Antibody Fv variants against a CHAD domain-containing protein

Target, a CHAD domain-containing protein: MSHRLISDLQTRVDRWFDTMMADEARLRSYQRDLLAMRRLSPRPRCTVSFTLRQCVAARKMARHARQALTSCRNNIKALSGTHHQ

Starting Fv, numbered sequentially along each chain: VH: EVQLVESGGGLVQPGGSLRLSCAASGFTFSSFLMNWVRQAPGKGLEWVGEIYSKAYFSTTHYAESVKGRFTISRDDSKNSLYLQMNSLKTEDTAVYYCARGDYLDDDDEEDLEKESPWGQGTTVTVSS VL: DIVMTQTPLSLSVTPGQPASISCKSSQSLLAPLGKNYLNWVLQKPGQSPQRLIYEASNRASGVPDRFSGSGSGTDFTLKISRVEAEDVGVYYCMQPYLYDTFGQGTKLEIK

Computed backbone of the complex, before any changes:
């Protein structure tokens, strides 16, 4: 069992978790902005379009980070095994 | 394929009323900002107004030249856009086009802007 | 209001030769994240308008690659590398940044 390999993977888990949380927080913030804009009249088209695109980007990044996090956790589990090695 | 088909144009006297329709197909009509644009004979294109999706309370905005006289509405169940024109003036004589505007949902839609969805137009003539 | 100014207002071009149309806006059309809110629209004789270019440089579906758009901020250009007879019509730049505002149009004719 390589302590260096598991330690490197654990570092990656922490980084992906932080990335996922940051992107989810950005997504929630932009969604609140969109909700506020729905009540305004008139609405500037450019501001609506920008905020929608930021939601799309944040959602994609959060999804990617979650997938990477899950993959790293599975690799750690596989290296640790269900038996003492 | 994306299609927009205008109808309801005709000849009307000054002070009269007319209702235009635009039938949409080939796309998720309810997710788009929709526009009316007109063109007077021998003139350029002029924006008339817009209507947002239901998520934005179907909010409308109008060019100053038509504000108070024209009303835009939509029926998402019929994929249809409408323009109610009241107190018509001779300067309202034009071909009227419906045109698809911005995509208003926050899902991951690739390349929605590649299509060029303008209708064929419907002619309104306001004359004594 | 955003004013859109096109030059020239008329073009007469020999088939196979290039053409270039300039569009200037009274305000920057560059949004955050680098998106330019500038479209090019062609109206062929007796037809409805059709979009050629969106976001300053992206060709709409079915538009030949001899059409290209460039520019940013307030200055934009539409180029046709080799004009064909089917390209005859009136070209409009327009901004959908606030609401739709159109340039005066540039009429392209064949010599």
């Amino acid at each position: 069992m390589s302590h260096r390999l598991i330690s490197d993977l654990q570092t990656r888990v922490d980084r992906w978790f932080d990335t996922m949380m940051a992107d989810e927080a950005r997504l929630r913030s932009y969604q609140r902005d969109l909700l506020a804009m729905r009540r305004l009249s008139p609405r500037p088209r450019c501001t609506v379009s920008f905020t929608l695109r930021q939601c799309v980007a944040a959602r994609k990044m959060a999804r990617h980070a979650r997938q990477a996090l899950t993959s790293c956790r599975n690799n750690i589990k596989a290296l640790s095994g269900t038996h003492h090695q | 394929e994306v299609q927009l088909v205008e109808s309801g144009g005709g000849l009307v006297q000054p002070g009269g009323s007319l209702r235009l329709s635009c039938a949409a197909s080939g796309f998720t009509f309810s997710s788009f900002l929709m526009n009316w644009v007109r063109q007077a004979p021998g003139k350029g294109l002029e924006w008339v107004g817009e209507i947002y999706s239901k998520a934005y309370f179907s909010t409308t905005h109008y060019a100053e030249s038509v504000k108070g006289r024209f009303t835009i509405s939509r029926d998402d169940s019929k994929n249809s856009l409408y323009l109610q024109m009241n107190s018509l003036k001779t300067e309202d004589t034009a071909v009227y086009y419906c045109a698809r505007g911005d995509y208003l949902d926050d899902d991951d839609e690739e390349d929605l802007e590649k299509e060029s969805p303008w209708g064929q137009g419907t002619t309104v003539t306001v004359s004594s | 209001d955003i004013v859109m100014t096109q030059t020239p207002l008329s073009l007469s071009v020999t088939p196979g030769q290039p053409a270039s149309i300039s569009c200037k806006s009274s305000q920057s059309l560059l949004a955050p994240l680098g998106k330019n809110y500038l479209n090019w629209v062609l109206q062929k004789p007796g037809q409805s308008p059709q979009r050629l270019i969106y976001e300053a440089s992206n060709r709409a579906s079915g538009v030949p690659d001899r059409f290209s758009g460039s520019g940013s901020g307030t200055d934009f250009t539409l180029k046709i590398s080799r004009v064909e007879a089917e390209d005859v019509g009136v070209y409009y730049c327009m901004q959908p940044y606030l609401y739709d505002t159109f340039g005066q149009g540039t009429k392209l004719e064949i010599k």

All structures and outcomes here are computed predictions, and none has been tested by experiment.

Step 1. What happens when VH takes D to Y at position 102 and D to G at position 107? Result: Predicted affinity falls. Both mutations remove a negative charge from CDR-H3, but neither the start nor the variant is placed reliably on the target, so contacts cannot explain the loss. The start remains the template, the best design so far and the one on which each step is made.

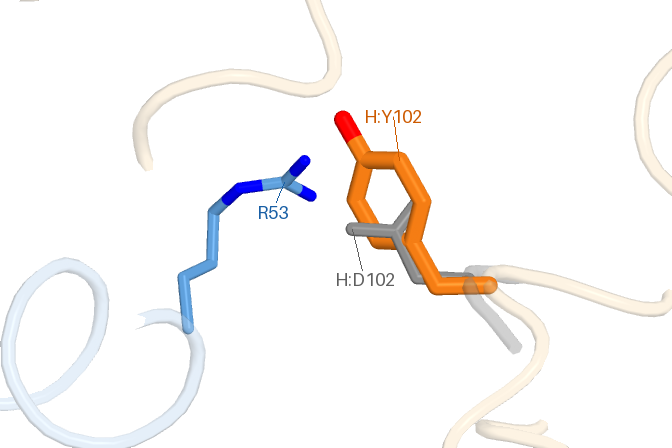
VH D to Y at position 102 near target R53, with the old binder laid onto the new pose, the old side chain in gray, the new in orange and the target residue in blue. In every panel, a dashed line is a polar contact in that particular model; some don't hold up in repeat predictions, and the text doesn't count them.

Step 2. How does the design fare with Y to F at position 52 and F to G at position 57 of VH? Result: It is less likely to bind, by the model. CDR-H2 loses a hydroxyl at one site and a whole ring at the other. The binding mode is uncertain before and after, and the two effects cannot be separated.

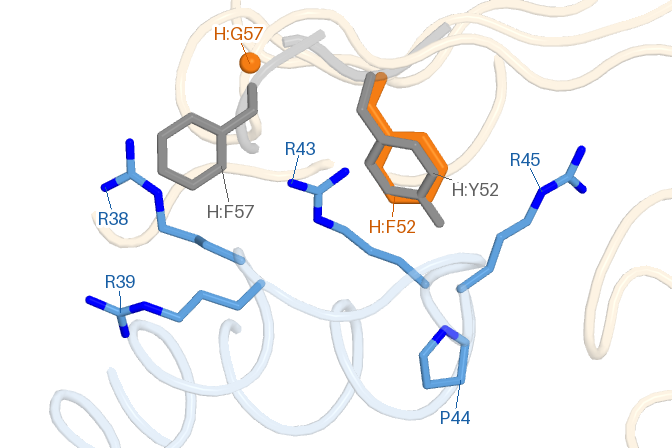
VH Y to F at position 52 and F to G at position 57, with target R38, R39, R43, P44 and R45.

Step 3. What does L to Q at position 33 of VH do? Result: The mutation is predicted to impair binding. It puts a polar amide in place of a hydrophobic side chain in CDR-H1, and the Fv still has no dependable placement on the target.

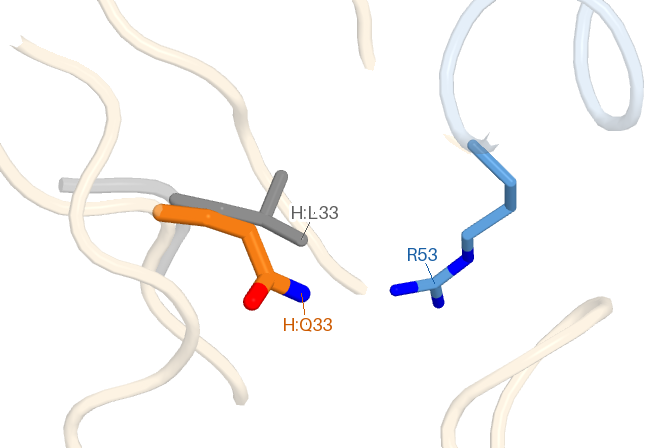
VH L to Q at position 33 near target R53, with the old binder laid onto the new pose.

Step 4. What about Y to W at position 99 of VL? Result: The model predicts a loss. Tryptophan brings a larger ring to CDR-L3, but with neither version docked convincingly, there are no contacts to account for the outcome.

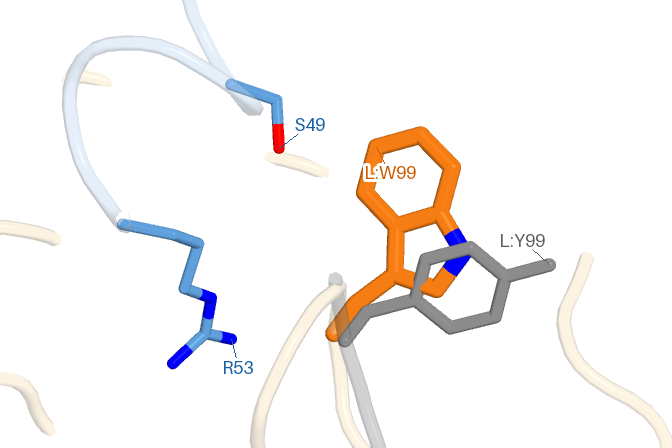
VL Y to W at position 99 near target S49 and R53, with the old binder overlaid on the new pose.

Step 5. How does L to A at position 33 of VH compare? Result: Predicted affinity drops, and the docking stays unresolved. Both alanine and glutamine do worse than leucine at this CDR-H1 site, which suggests that it suits a sizeable hydrophobic side chain.

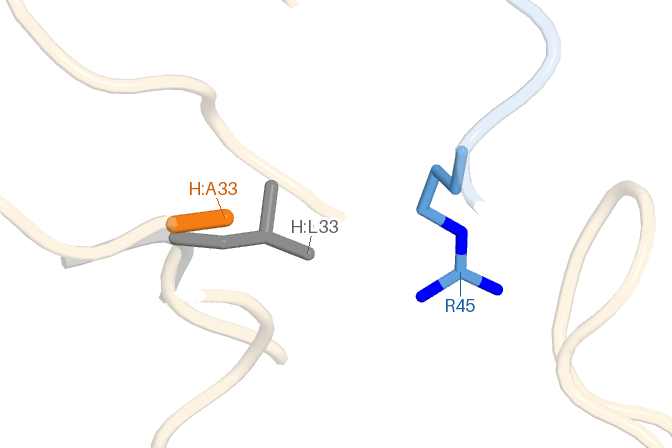
VH L to A at position 33, with target R45.

Step 6. What follows from Y to F at position 103 of VH? Result: Predicted affinity rises sharply, and this variant becomes the template. The previously unplaced Fv now takes a credible pose, with VH F103 in CDR-H3 resting against target S49. Only a hydroxyl has been removed, so a plausible reading is that the ring fits here more easily without a polar group to bury.

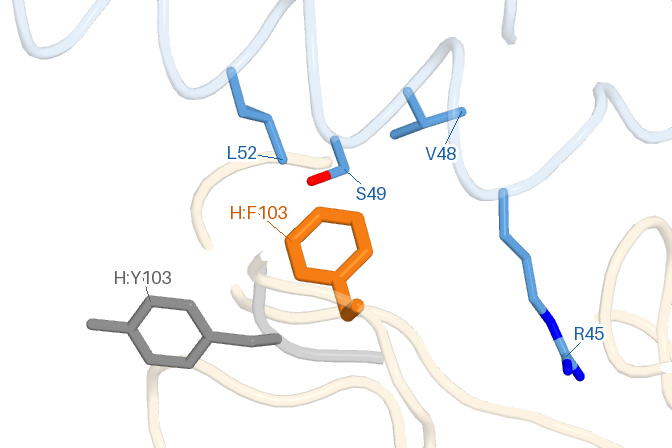
VH Y to F at position 103 with target R45, V48, S49 and L52, the old binder laid onto the new pose.

Step 7. What if L to S at position 104 of VH is combined with L to D at position 33 of VL? Result: The pair is predicted to improve binding, and both mutations are kept. In CDR-H3, VH L104 only grazes target S49, whereas S104 makes a backbone hydrogen bond to it. In CDR-L1, VL L33 has no consistent contact, and D33 just reaches target C46. Elsewhere, VH Y56 settles against target L52, while VH D106 and E113 gain salt bridges to target K60 and R53, respectively. The smaller serine may let the acidic loop approach these basic residues, though neither mutation is tested alone.

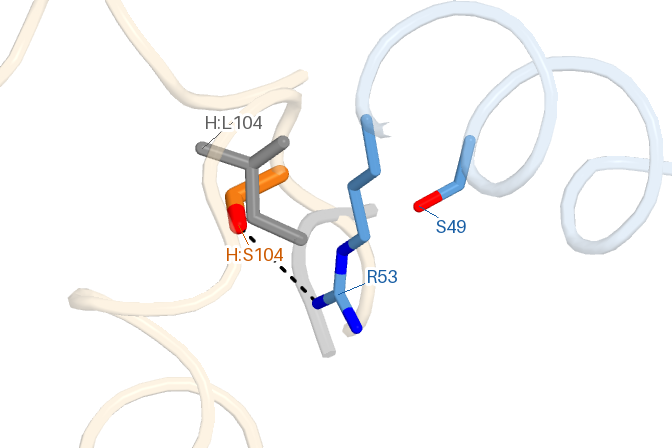
VH L to S at position 104, with target S49 and R53.

Step 8. What comes of Y to F at position 52 of VH together with Y to Q at position 97 of VL? Result: Binding becomes less likely, by the model. VH F52 keeps the tyrosine's contact with target V48 and adds one with R45. In CDR-L3, VL Q97 retains the main-chain hydrogen bond to target R45 but loses the ring's packing against P44 and C46. VH Y56 also parts from target L52, and VH F57 from target L34. The lost packing probably outweighs the added contact, but either mutation could be responsible.

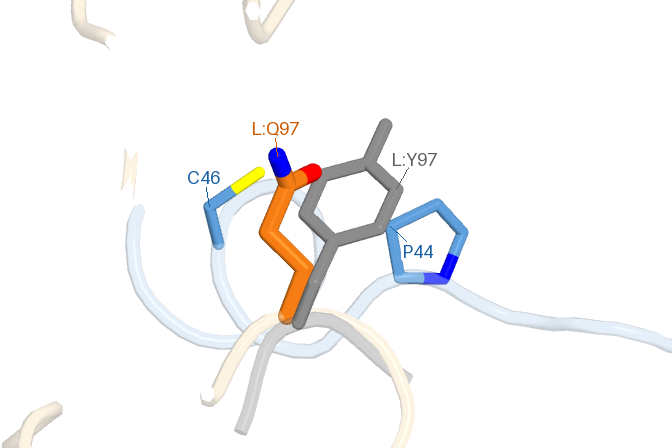
VL Y to Q at position 97, with target P44 and C46.

Step 9. How do A to T at position 55 and F to L at position 57 of VH affect the design? Result: They bring a predicted gain and join the template. In CDR-H2, VH A55 only brushes target L34 and L52, while the larger T55 sits firmly against L52. VH L57 keeps the contact with target R38 but gives up those that F57 makes with L34 and L35. VH D105 also comes to lie against target V56. A closer fit along the helix carrying target L52 and V56 may explain the gain, which belongs to the pair.

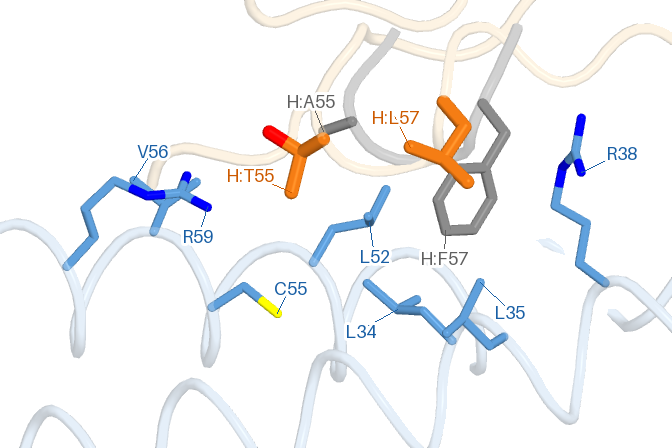
VH A to T at position 55 and F to L at position 57, with target L34, L35, R38, L52, C55, V56 and R59.

Step 10. What is the effect of Y to H at position 52 of VH? Result: Predicted affinity falls steeply. VH Y52 lies against target V48, and with histidine the model no longer finds a reliable pose. The smaller, more polar ring is probably a poor partner for that hydrophobic valine.

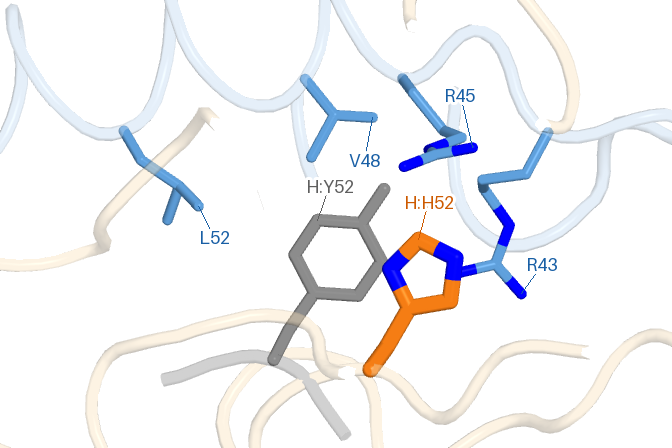
VH Y to H at position 52, with target R43, R45, V48 and L52.

Step 11. What happens with L to Q at position 57 of VH? Result: Predicted binding is about the same, and the template keeps leucine. VH L57 packs against target R38, whereas Q57 hydrogen-bonds to it. Arginine offers both a hydrocarbon stem and a polar tip, so the two interactions may be of similar worth.

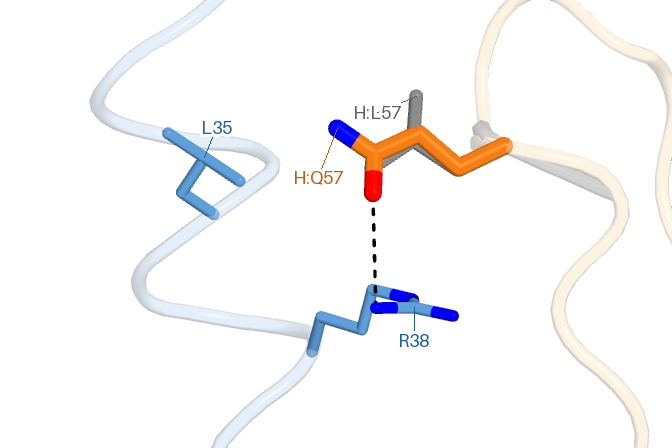
VH L to Q at position 57, with target L35 and R38.

Step 12. What if VH carries Y to F at position 56 and D to M at position 106? Result: The predicted loss is large. VH F56 keeps the tyrosine's packing against target L34, R38, V48 and L52 and adds M37 and R43, but the hydrogen bond to the R38 backbone is gone. At VH position 106, a salt bridge to target K60 gives way to a glancing contact with R53. The bridges from VH D108 to target K60 and VH E113 to target R53 also vanish, as does the packing of VL L98 against target R43. The extra ring contacts apparently cannot offset these losses, though each mutation's share is unknown.

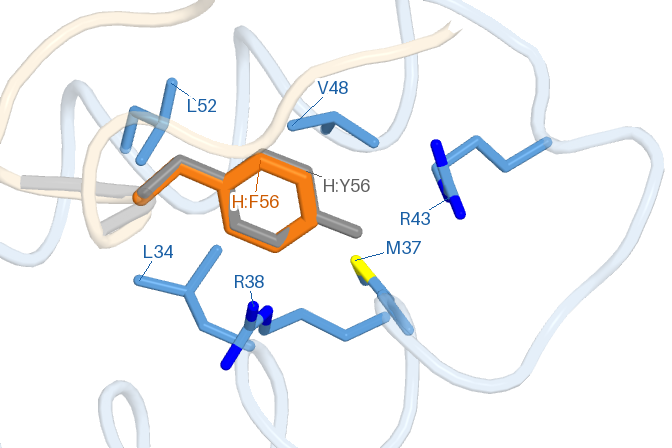
VH Y to F at position 56, with target L34, M37, R38, R43, V48 and L52.

Step 13. How about Y to E at position 56 of VH with L to Y at position 98 of VL? Result: The variant is far less likely to bind, by the model, and cannot be placed with confidence. In the template, VH Y56 spans a largely hydrophobic patch, while VL L98 nestles against target P42 and R43 and makes a backbone hydrogen bond to R45. A charge on that patch, a bulkier ring beside the target's loop, or both could be the cause.

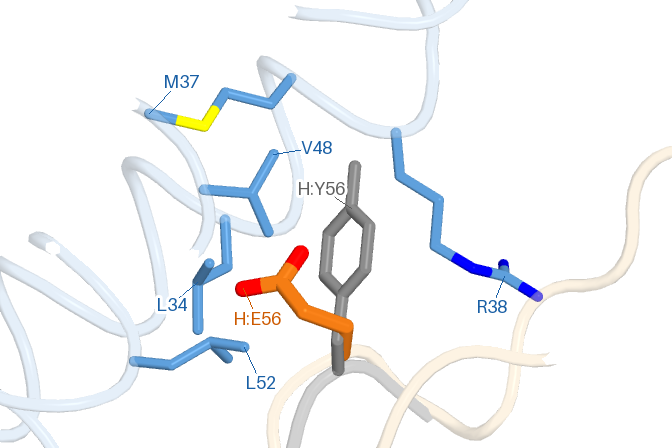
VH Y to E at position 56 with target L34, M37, R38, V48 and L52, the variant laid onto the template's pose.

Step 14. What do T to Y at position 59 of VH and Y to F at position 37 of VL do together? Result: They are predicted to impair binding severely. Beforehand, VH T59 in CDR-H2 hydrogen-bonds to target R38, and VL Y37 in CDR-L1 rests on target C46. Afterward, no trustworthy pose remains. Tyrosine may be too large for the threonine's place, but the hydroxyl removed from VL could also matter.

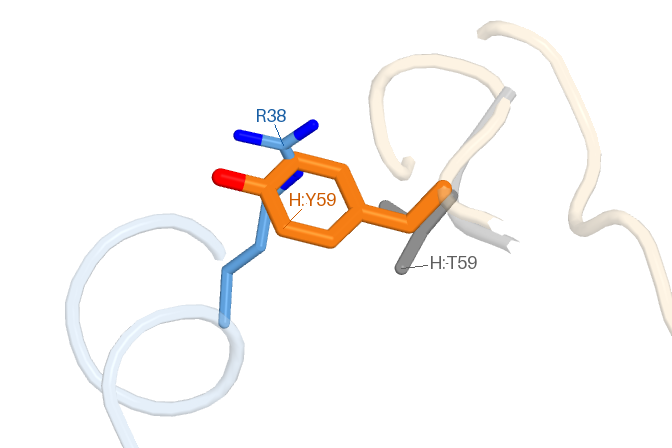
VH T to Y at position 59 near target R38, with the variant overlaid on the template's pose.

Step 15. How does the design respond to S to L at position 53 of VH? Result: Predicted affinity drops a long way. Serine and leucine both merely skim target L52, and the contact losses appear elsewhere: VH T55 leaves target L52, VH D105 leaves target V56, and VH D106 loses its salt bridge to target K60. The added bulk in CDR-H2 may displace both that loop and CDR-H3.

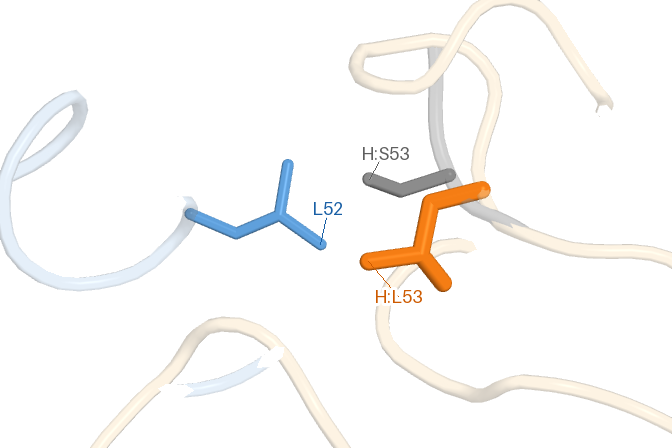
VH S to L at position 53, with target L52.

Step 16. What does D to I at position 105 of VH bring? Result: A large loss is predicted. Both side chains pack against target L52 and V56, so the contacts do not explain it. Although isoleucine looks a natural match for those residues, aspartate may help shape CDR-H3 or complement the target's positive charge nearby.

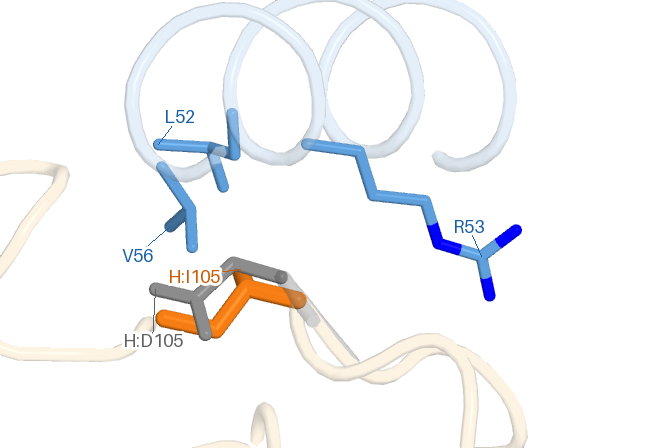
VH D to I at position 105, with target L52, R53 and V56.

Step 17. What happens when D to K at position 107 of VH accompanies P to E at position 96 of VL? Result: By the model, binding is much less likely, and the pose becomes uncertain. VH D107 forms a salt bridge with target R53, which lysine would be expected to repel. VL P96 has only a marginal contact with target R45, but its rigid ring may hold CDR-L3 in shape. Either change could contribute.

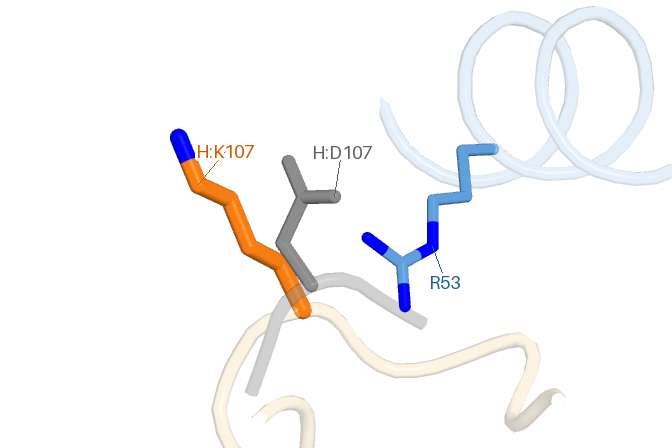
VH D to K at position 107 near target R53, with the variant laid onto the template's pose.

Step 18. What about P to D at position 96 and Y to Q at position 97 of VL? Result: Predicted affinity falls heavily, leaving no well-defined pose. The mutations remove the proline at the edge of target R45 and the ring that covers target P44 and C46. Every variant replacing either residue fares worse, which hints that both support CDR-L3, although neither is ever changed alone.

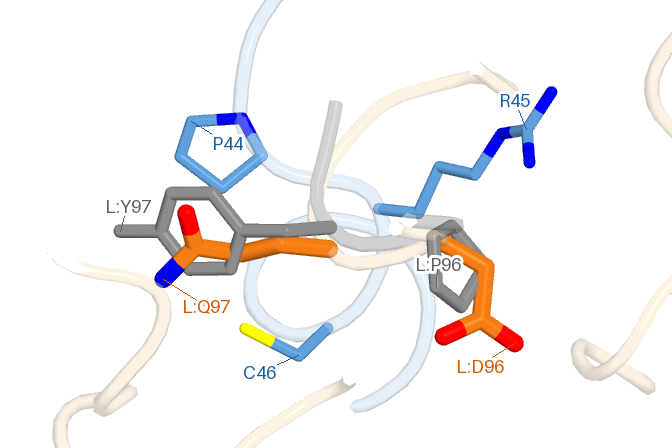
VL P to D at position 96 and Y to Q at position 97 with target P44, R45 and C46, the variant laid onto the template's pose.

The best design overall is the template from step 9. Its VH carries A to T at position 55, F to L at position 57, Y to F at position 103 and L to S at position 104, and its VL carries L to D at position 33. It is predicted to bind far better than the start, with moderate confidence in the modelled interface.

Final Fv: VH: EVQLVESGGGLVQPGGSLRLSCAASGFTFSSFLMNWVRQAPGKGLEWVGEIYSKTYLSTTHYAESVKGRFTISRDDSKNSLYLQMNSLKTEDTAVYYCARGDFSDDDDEEDLEKESPWGQGTTVTVSS VL: DIVMTQTPLSLSVTPGQPASISCKSSQSLLAPDGKNYLNWVLQKPGQSPQRLIYEASNRASGVPDRFSGSGSGTDFTLKISRVEAEDVGVYYCMQPYLYDTFGQGTKLEIK

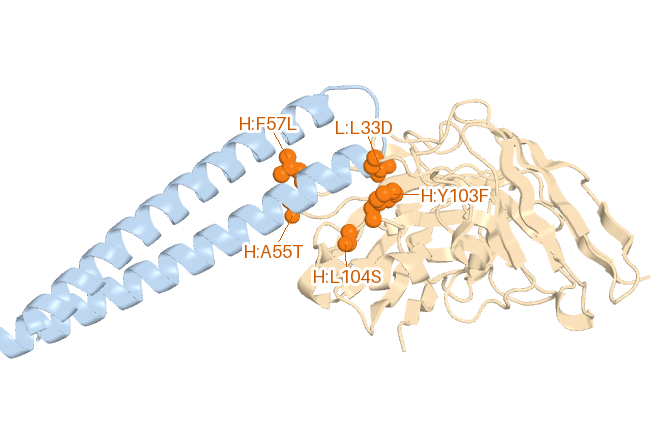
The whole final complex, with the target in pale blue, the binder in pale orange and the side chains that differ from the start as orange spheres.

Against this target, the predictions favor acidic side chains facing the basic residues of its helices. Target R45 forms salt bridges with VH E50 and VL D100, hydrogen-bonds to VH N35 and is flanked by VH L33 and F103. In CDR-H3, VH D107 and E113 pair with target R53, and VH D106 and D108 with target K60. That loop does best with phenylalanine at 103, aspartate at 105 and, on the evidence of a paired change, serine at 104.

Between the charges, the model favors close packing: VH Y52 on target V48, VH T55 on target L52, and VH Y56 across target L34, V48 and L52 with a hydrogen bond to the R38 backbone. VL Y37, Y97 and L98 cover the target's stretch from P42 to C46. Beside target R38, VH T59 supplies a hydrogen bond, and VH position 57 accepts leucine or glutamine.

Single mutations argue against histidine at VH 52, bulk at VH 53, isoleucine at VH 105 and a small or polar residue at VH 33. With less certainty, since the mutations come in pairs, the predictions also discourage removing the other CDR-H3 charges tested or replacing VH Y56 and T59 or VL Y37, P96, Y97 and L98.